The target is a DUF4258 domain-containing protein, and the chain modelled here may be only one domain of it.

Target sequence: MQRVRVTRNARKHRVSKHRIVAAMRHCGVPVIQEDGSLYYQGRDTSGRLTEVVAVEADDGDLIITHAMPKEWKR

The binder is a nanobody of 121 residues, numbered sequentially along the chain rather than by an antibody scheme.

Starting nanobody: QVQLVESGGGLVQAGGSLRLSCAASGYIYSLKFMGWFRQAPGKEREGVAAMFFRTNLPLYADSVKGRFTISRDKGKNTVYLQMDSLKPEDTATYYCAAIGRDEKGKYKYQWGQGTQVTVSS

Computed backbone of the complex, before any changes:
Amino acid sequence: MQRVRVTRNARKHRVSKHRIVAAMRHCGVPVIQEDGSLYYQGRDTSGRLTEVVAVEADDGDLIITHAMPKEWKR
Amino acid sequence: QVQLVESGGGLVQAGGSLRLSCAASGYIYSLKFMGWFRQAPGKEREGVAAMFFRTNLPLYADSVKGRFTISRDKGKNTVYLQMDSLKPEDTATYYCAAIGRDEKGKYKYQWGQGTQVTVSS
């Protein structure tokens, strides 16, 4: 997996980088949104379903712009 | 207009192998990603394996890691999915997908018609 960088906004739901990466690895294949962002939905190391949005930076890094546990979306 | 042509599906016993291929006819502007999604009856379509075309980075769903391998031909918009150690739960219609930009700069999926994979126990 490419290097992951997490923005301040993406940390507002207090999902750690470790859990974000775990959810992305579990999902494996993101959905590409119309603006080119990558949408992931996968389980972290504790089994909690988590949604993650990333954008690909010019250097190939993934910039995480959103991360939230799914039970919060009911 | 781009068309995606899939081949290689079929019926196989558990533990067996199949190789899917998908070729894009025509030009895909700003091709970002090609890959495979699958859908079983009554389930949502899910990503299986894909490749970012800029980096040749392969991606896999956790459920297929170590069993499936995506690859591409250099200089062509063609991807292959080698499926080994097949399980009955891999049974689904497999769709090739390619993602590029439309005239408005928005990313849009182009889908193949699907090829059936059936894994008997």

The site lies mostly on β-strands and the loops beside them. Val29, Pro30, Ile32, Leu38 and Leu62 offer hydrophobic surface, Glu34, Asp35, Glu56, Asp58 and Asp59 supply negative charge, and Met1 and Gln2 lie at the N-terminus. The starting nanobody met this surface with all three CDRs: Lys32 and Phe33 in CDR1, Phe52, Arg54, Leu57 and Leu59 in CDR2, and Ile99 and residues 106 to 109 in CDR3. Every structure and every binding outcome below was computed from modelled complexes, not measured.

The first design combined two mutations, F33R + Y109R, and was predicted to impair binding severely. In the incumbent, Phe33 of CDR1 lay against the target's Val29 and Ile32, while Tyr109 of CDR3 also covered Ile32 and hydrogen-bonded to its backbone through its side chain. With both arginines in place, the model gave no reliable placement. Charged side chains probably suit hydrophobic Ile32 poorly, though the pair does not show which one did the harm. The starting nanobody remained the incumbent.

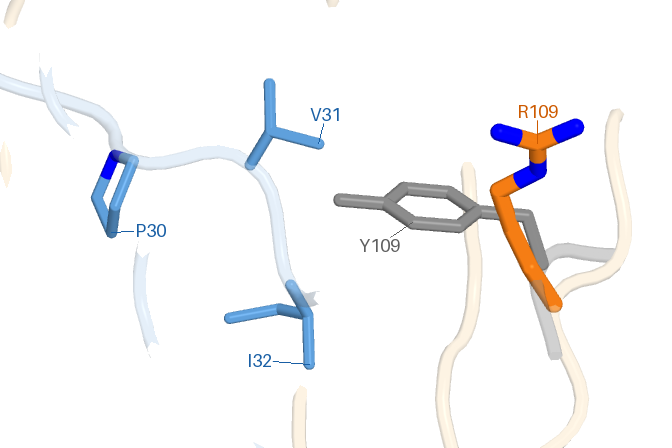
Close-up of Y109R near target residues Pro30, Val31 and Ile32, with the variant laid onto the earlier design's pose, the old side chain gray, the new one orange and the target blue. In every panel, a dashed line is a polar contact in that particular model; the description keeps to bonds found in a majority of the models.

The L57N mutation in CDR2 left predicted affinity about the same. Leu57 had rested on the target's Gln2, and Asn57 did too. Elsewhere, Phe52 gained contact with Ile32 while Lys32 lost its salt bridge with Glu56. Gln2 is itself polar, which may be why it accepted either side chain. The mutation was not carried forward.

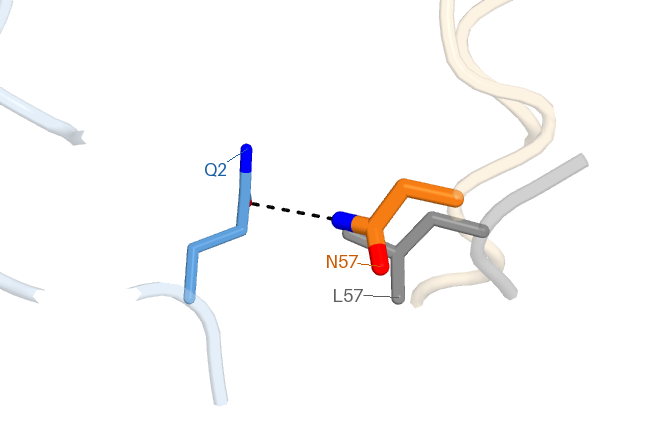
Close-up of L57N beside target residue Gln2.

K32R + Y107K paired a CDR1 mutation with one in CDR3, and the result was a better predicted binder. Lys32 had touched Ile32 and paired with Glu56. Arg32 kept the salt bridge, added side-chain hydrogen bonds to the backbone of Ala57 and Asp58, and lay against Asp58. Tyr107 had covered Ile32, Glu34, Asp35 and Gly36 and shared a backbone-backbone hydrogen bond with Glu34; Lys107 kept only Gly36. The whole pose shifted, bringing framework Phe37 onto Val29 and Ile32. Arginine's larger hydrogen-bonding group may have helped at this acidic edge, but the two mutations were not separated. This design became the incumbent.

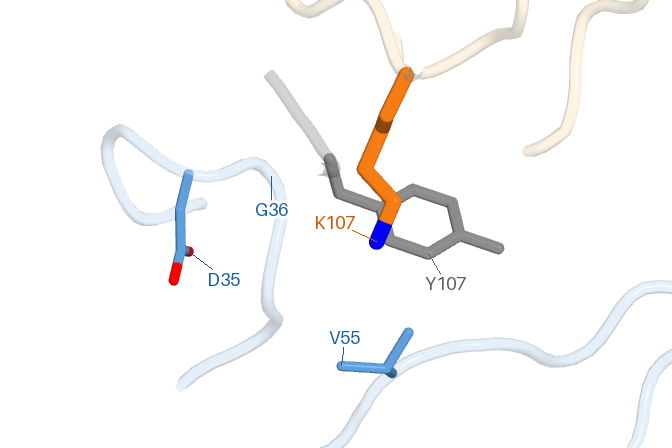
Close-up of Y107K near target residues Asp35, Gly36 and Val55, with the old binder laid onto the new pose.

L59F, in CDR2, was predicted to impair binding badly. Leu59 had made only light contact with the target's Gly28, Val29 and Pro30. Phe59 turned to Met1 and Gln2 instead, and Phe33 lost its contact with Leu38. The larger aromatic ring may have been hard to accommodate, although these contacts alone do not account for so large a fall. Leu59 was kept.

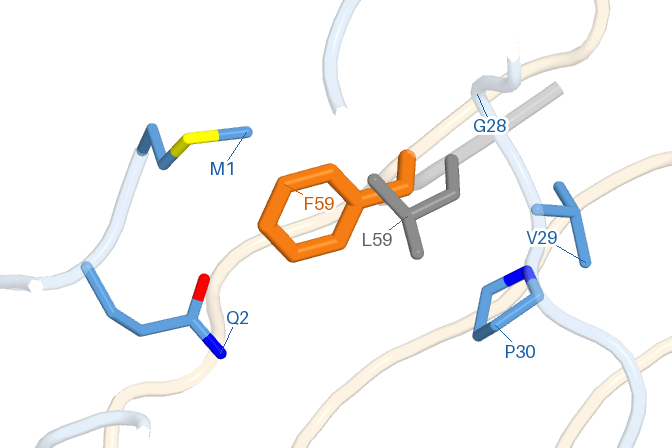
Close-up of L59F with target residues Met1, Gln2, Gly28, Val29 and Pro30.

With R32K + F33T, both in CDR1, the modelled interaction became far weaker. Arg32 had held Glu56 and the backbone of Ala57 and Asp58, and Phe33 had covered Pro30, Ile32 and Leu38. Neither replacement could be placed reliably. Threonine, small and partly polar, was probably a poor substitute on that hydrophobic patch, but the share due to each mutation is unknown. The incumbent stood.

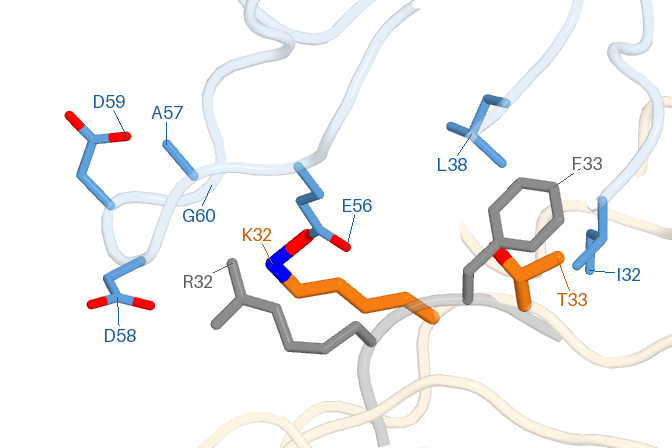
Close-up of R32K + F33T with target residues including Ile32, Leu38, Glu56 and Asp58.

Y109L changed CDR3 alone, and predicted affinity rose. Tyr109 had lain against the target's Ile32, Gln33 and Glu34; Leu109 kept Ile32 and Glu34 but gave up Gln33, while Ile99 gained Gly36. The number of contacts does not explain the gain. One inference is that a purely aliphatic side chain suits Ile32 better than one carrying a hydroxyl. Leu109 was carried forward in the new incumbent.

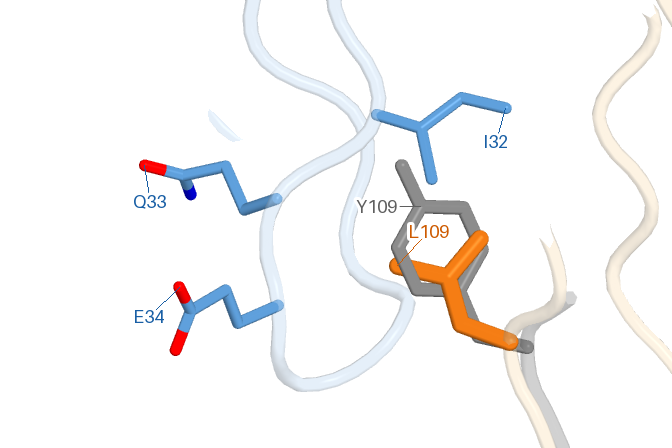
Close-up of Y109L with target residues Ile32, Gln33 and Glu34.

R54I, in CDR2, was predicted to bind about as well as the incumbent. In the current pose, Arg54 hydrogen-bonded through its side chain to the backbone of Asp58 and lay over Asp59 and Gly60. Ile54 retained only Gly60. Leu57 gained Met1, while Phe33 lost Pro30 and Phe52 lost Glu56. Arginine's polar contacts here were perhaps worth little more than isoleucine's hydrophobic one. Arg54 stayed.

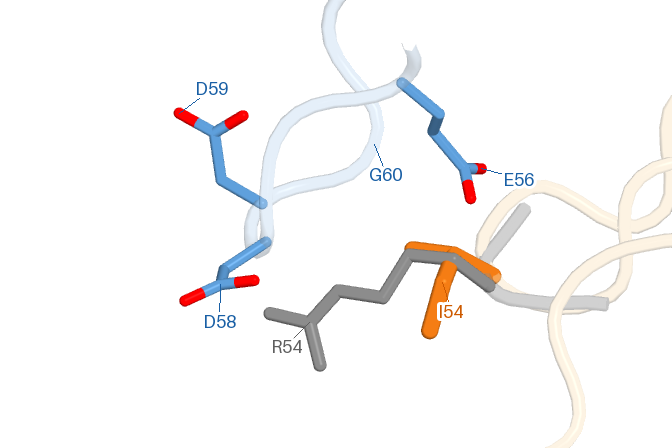
Close-up of R54I with target residues Glu56, Asp58, Asp59 and Gly60.

The design F33Y + L57R was a poorer predicted binder. Tyr33 covered the same target residues as Phe33 had: Pro30, Ile32 and Leu38. Arg57 moved from Gln2 to Met1, and Arg54 lost Gly60. Tyrosine's hydroxyl may have been unwelcome on the hydrophobic patch, yet the arginine could equally be to blame. Neither mutation was kept.

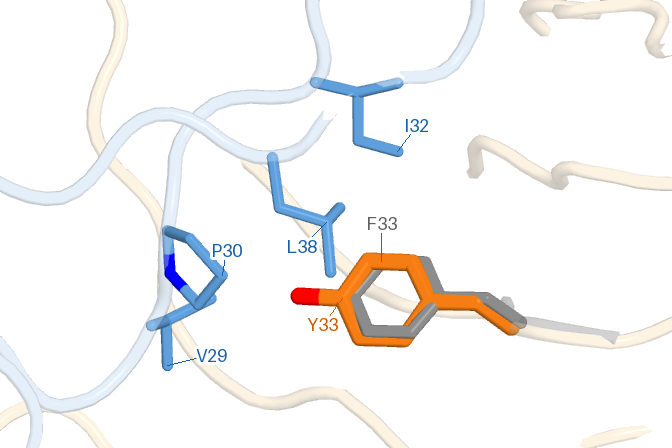
Close-up of F33Y with target residues Val29, Pro30, Ile32 and Leu38.

L57D + K107N touched CDR2 and CDR3 and brought no real change in predicted affinity. Asp57 only grazed Met1 and Gln2, where Leu57 had rested on Gln2. Asn107 made light contact with Asp35, Gly36 and Val55, much as Lys107 had with the first two. Thr55 gained Gln2, and the side chain of Arg101 gained a hydrogen bond to the backbone of Glu56. These gains may have offset the weaker contact at 57. The incumbent was unchanged.

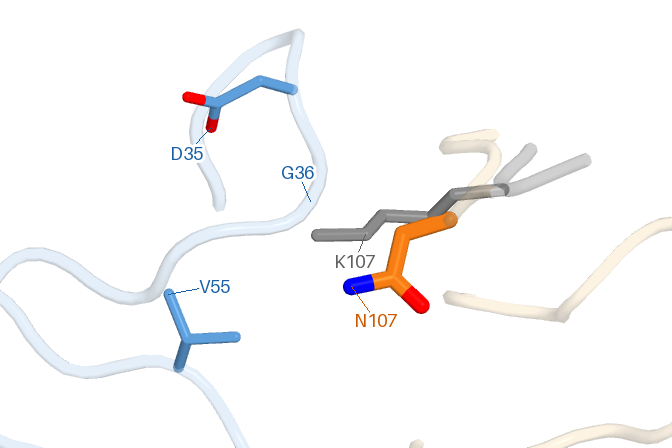
Close-up of K107N with target residues Asp35, Gly36 and Val55.

R32E + F52V, in CDR1 and CDR2, was predicted to impair binding severely. Arg32 had paired with Glu56 and hydrogen-bonded to the backbone of Ala57 and Asp58; Phe52 had spanned Gln2, Leu38, Glu56 and Leu62. The model placed neither new side chain reliably. Glutamate probably met repulsion from Glu56 and Asp58, but the loss of Phe52 came with it. Both original residues were retained.

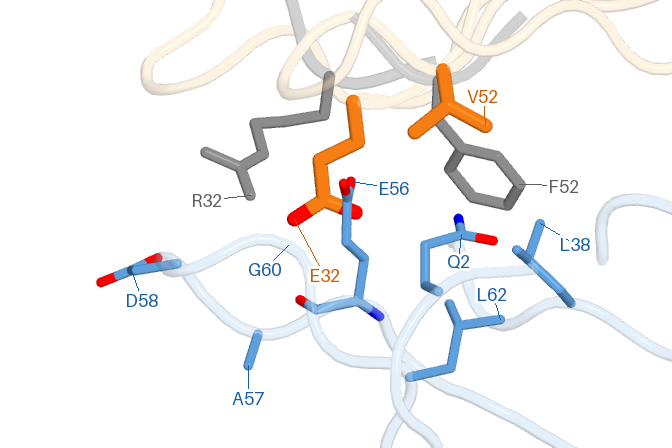
Close-up of R32E + F52V with target residues including Leu38, Glu56, Asp58 and Leu62, the variant laid onto the earlier design's pose.

F33I + F52V replaced two aromatic side chains with aliphatic ones, and the modelled interaction became much weaker. Phe33's contacts with Pro30, Ile32 and Leu38, and Phe52's with Gln2, Leu38, Glu56 and Leu62, gave way to an unreliable placement. Valine is probably too small to replace phenylalanine at 52, though the pair leaves isoleucine's part unresolved. The incumbent held.

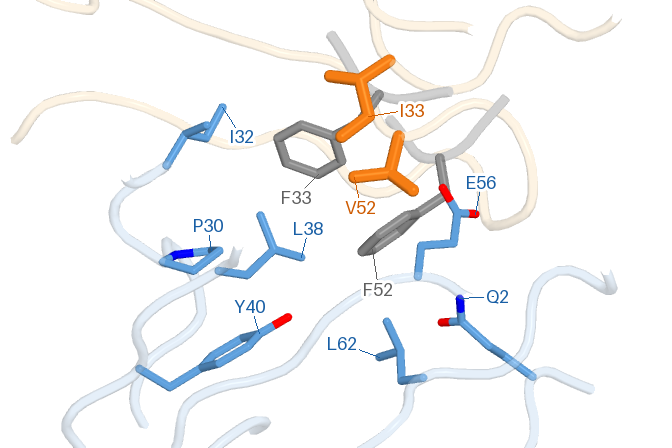
Close-up of F52V + F33I with target residues including Pro30, Ile32, Leu38 and Leu62.

F52H tested position 52 alone, and predicted affinity fell. His52 formed hydrogen bonds with the target's Gln2 and Glu56 but kept packing contact only with Gln2, so Leu38 and Leu62 were lost. New contacts from Thr55 to Gln2 and Lys107 to Gly36 did not make up the difference. The more polar ring was probably a poor exchange for phenylalanine's hydrophobic cover. Phe52 stayed.

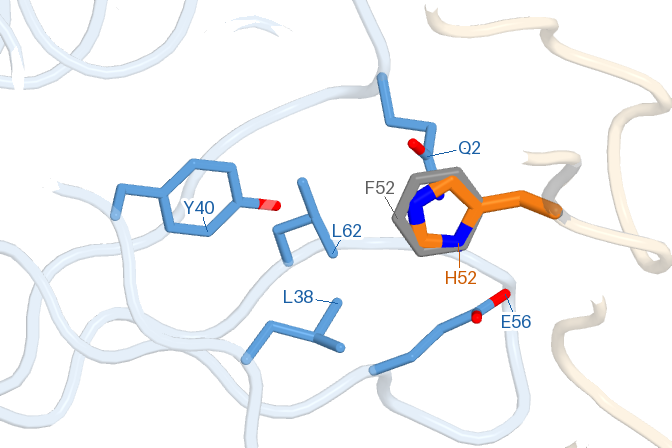
Close-up of F52H with target residues Gln2, Leu38, Tyr40, Glu56 and Leu62.

R54V + L57N, both in CDR2, matched the incumbent in predicted binding. Val54 kept Gly60 but lost Arg54's contact with Asp59 and its hydrogen bond to the backbone of Asp58. Asn57 exchanged packing against Gln2 for a hydrogen bond with it. Thr55 also reached Gln2, and Lys107 reached Gly36. Small gains and losses seem to have balanced, and neither mutation was carried forward.

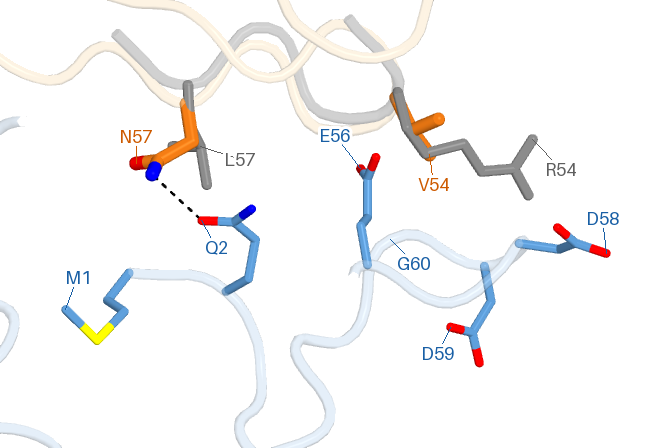
Close-up of R54V + L57N with target residues including Met1, Gln2, Asp58 and Gly60.

F52K + I99F, in CDR2 and CDR3, gave a far poorer predicted binder. Phe52 had covered Gln2, Leu38, Glu56 and Leu62, while Ile99 had touched Ile32 and Gly36. No dependable placement emerged for either replacement. Lysine's charge probably sat badly against Leu38 and Leu62, but the effect of Phe99 cannot be separated. The incumbent remained.

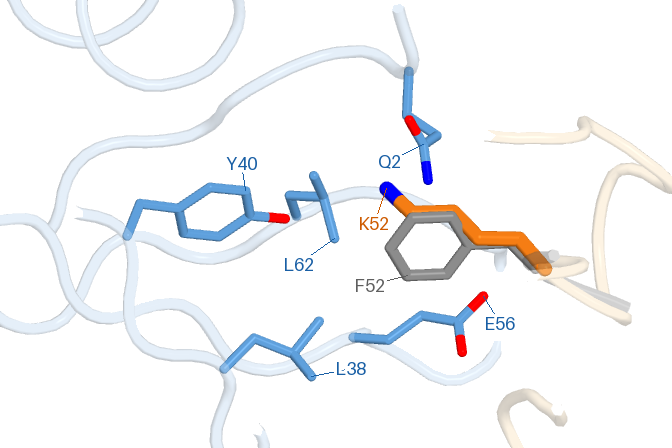
Close-up of F52K with target residues Gln2, Leu38, Tyr40, Glu56 and Leu62, the variant laid onto the earlier design's pose.

F52Y, a single mutation in CDR2, was predicted to impair binding. Tyr52 kept Gln2 and Leu62 and gained a hydrogen bond with Tyr40, but lost Leu38 and Glu56. Around it, Arg32 lost its salt bridge with Glu56 and Leu57 lost Gln2, while Ile99 exchanged Gly36 for Leu38. Thr55 gained Gln2 and Leu59 gained Val29. The added hydroxyl probably cost more in hydrophobic contact and charge pairing than its hydrogen bond returned. Phe52 was retained.

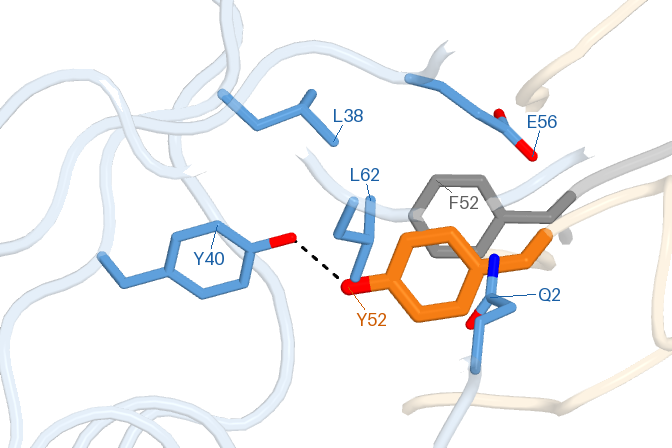
Close-up of F52Y with target residues Gln2, Leu38, Tyr40, Glu56 and Leu62.

R32Y + L109Y placed tyrosines in CDR1 and CDR3, and the predicted interaction weakened. Tyr32 still touched Glu56 and hydrogen-bonded with Asp58, but the salt bridge was gone. Tyr109 extended over Ile32, Glu34, Asp35 and Gly36, with a side-chain hydrogen bond to the backbone of Glu34. Ile99 exchanged Gly36 for Leu38, and Arg54 lost Asp59. Losing arginine's positive charge beside Glu56 may explain part of the fall. Arg32 and Leu109 were kept.

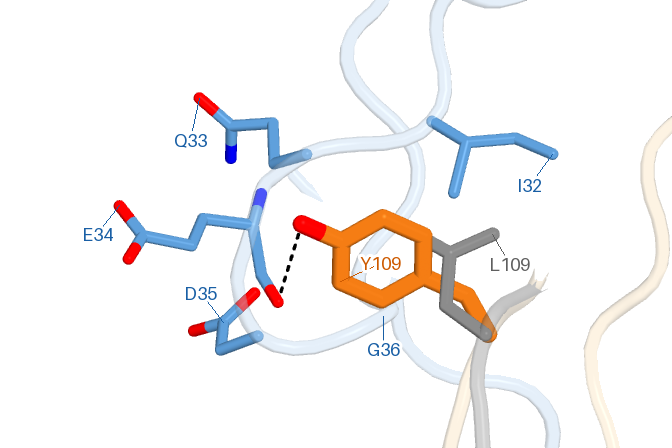
Close-up of L109Y with target residues Ile32, Gln33, Glu34, Asp35 and Gly36.

F33L + R54V, in CDR1 and CDR2, was predicted to improve binding. Leu33 kept Ile32 but gave up Pro30 and Leu38. Val54 kept Gly60 but lost its predecessor's contacts with Asp58 and Asp59, and Leu57 gained Met1. Fewer contacts do not explain a gain. Val54 had already proved neutral alongside Asn57, which hints that Leu33 mattered, but no variant isolated it. Both mutations entered the new incumbent.

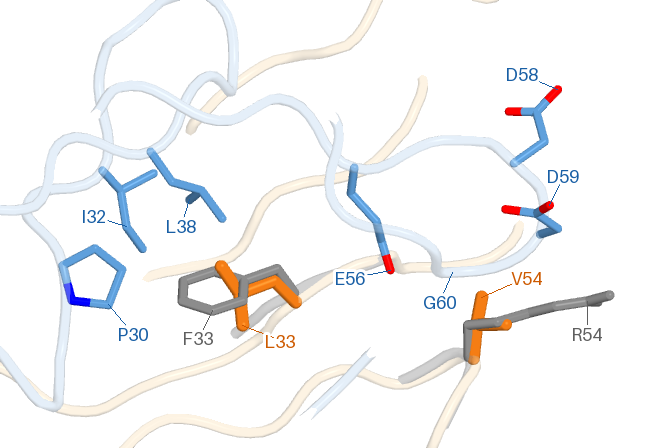
Close-up of R54V + F33L with target residues including Ile32, Leu38, Asp58 and Gly60.

F52M + I99K was predicted to weaken binding greatly. Met52 made only slight contact with Gln2, Leu38 and Glu56, and lost Leu62. Lys99 kept Gly36 but lost Ile32, and Leu109 lost Glu34. Methionine, without an aromatic ring, was probably a thin replacement for Phe52, though the lysine may have contributed. The incumbent was unchanged.

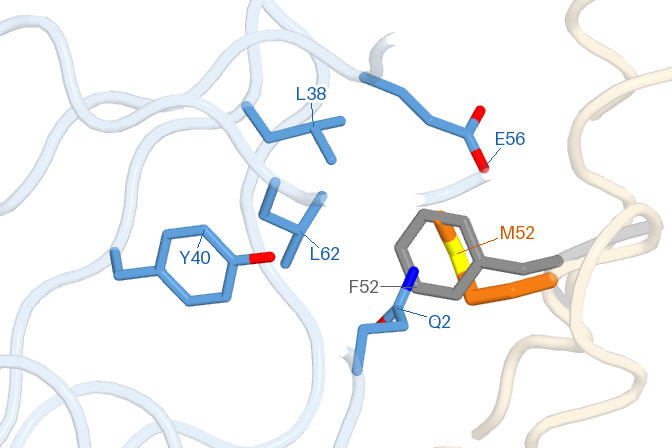
Close-up of F52M with target residues Gln2, Leu38, Tyr40, Glu56 and Leu62.

The best design therefore carried K32R, F33L, R54V, Y107K and Y109L, and was predicted to bind far better than the starting nanobody.

Final nanobody: QVQLVESGGGLVQAGGSLRLSCAASGYIYSLRLMGWFRQAPGKEREGVAAMFFVTNLPLYADSVKGRFTISRDKGKNTVYLQMDSLKPEDTATYYCAAIGRDEKGKKKLQWGQGTQVTVSS

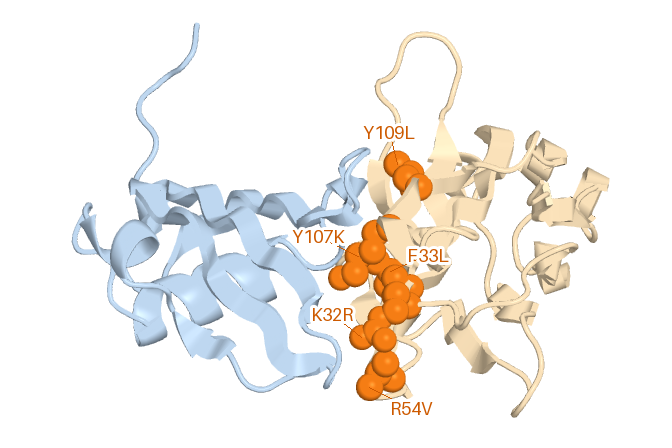
The whole final complex, with the target pale blue, the binder pale orange and the side chains that differ from the start shown as orange spheres.

For this target, the predictions favor a binder with a hydrophobic center and a positive charge at the acidic edge. Position 52 wants phenylalanine: histidine and tyrosine each weakened predicted binding on their own, and valine, lysine and methionine appeared only in pairs that did far worse. Position 32 favors arginine, facing Glu56 and Asp58; glutamate and tyrosine there came in weaker pairs. Around the target's Ile32, leucine is favored at 109, on the evidence of a single mutation, and probably at 33, where arginine, threonine, tyrosine and isoleucine all appeared in losing pairs. Ile99 also touches Ile32 and is best left alone, though its replacements were tried only alongside changes at 52. Leu59 should stay, since phenylalanine there was strongly unfavorable. Positions 54 and 57 are more forgiving: isoleucine at 54 and asparagine at 57 were neutral alone, though arginine at 57 came in a weaker pair. Lysine at 107 is acceptable, but its own contribution remains unproven. Above all, the predictions advise against placing charge on the hydrophobic patch, negative charge beside Glu56 and Asp58, or trading Phe52's broad contact for a few new hydrogen bonds.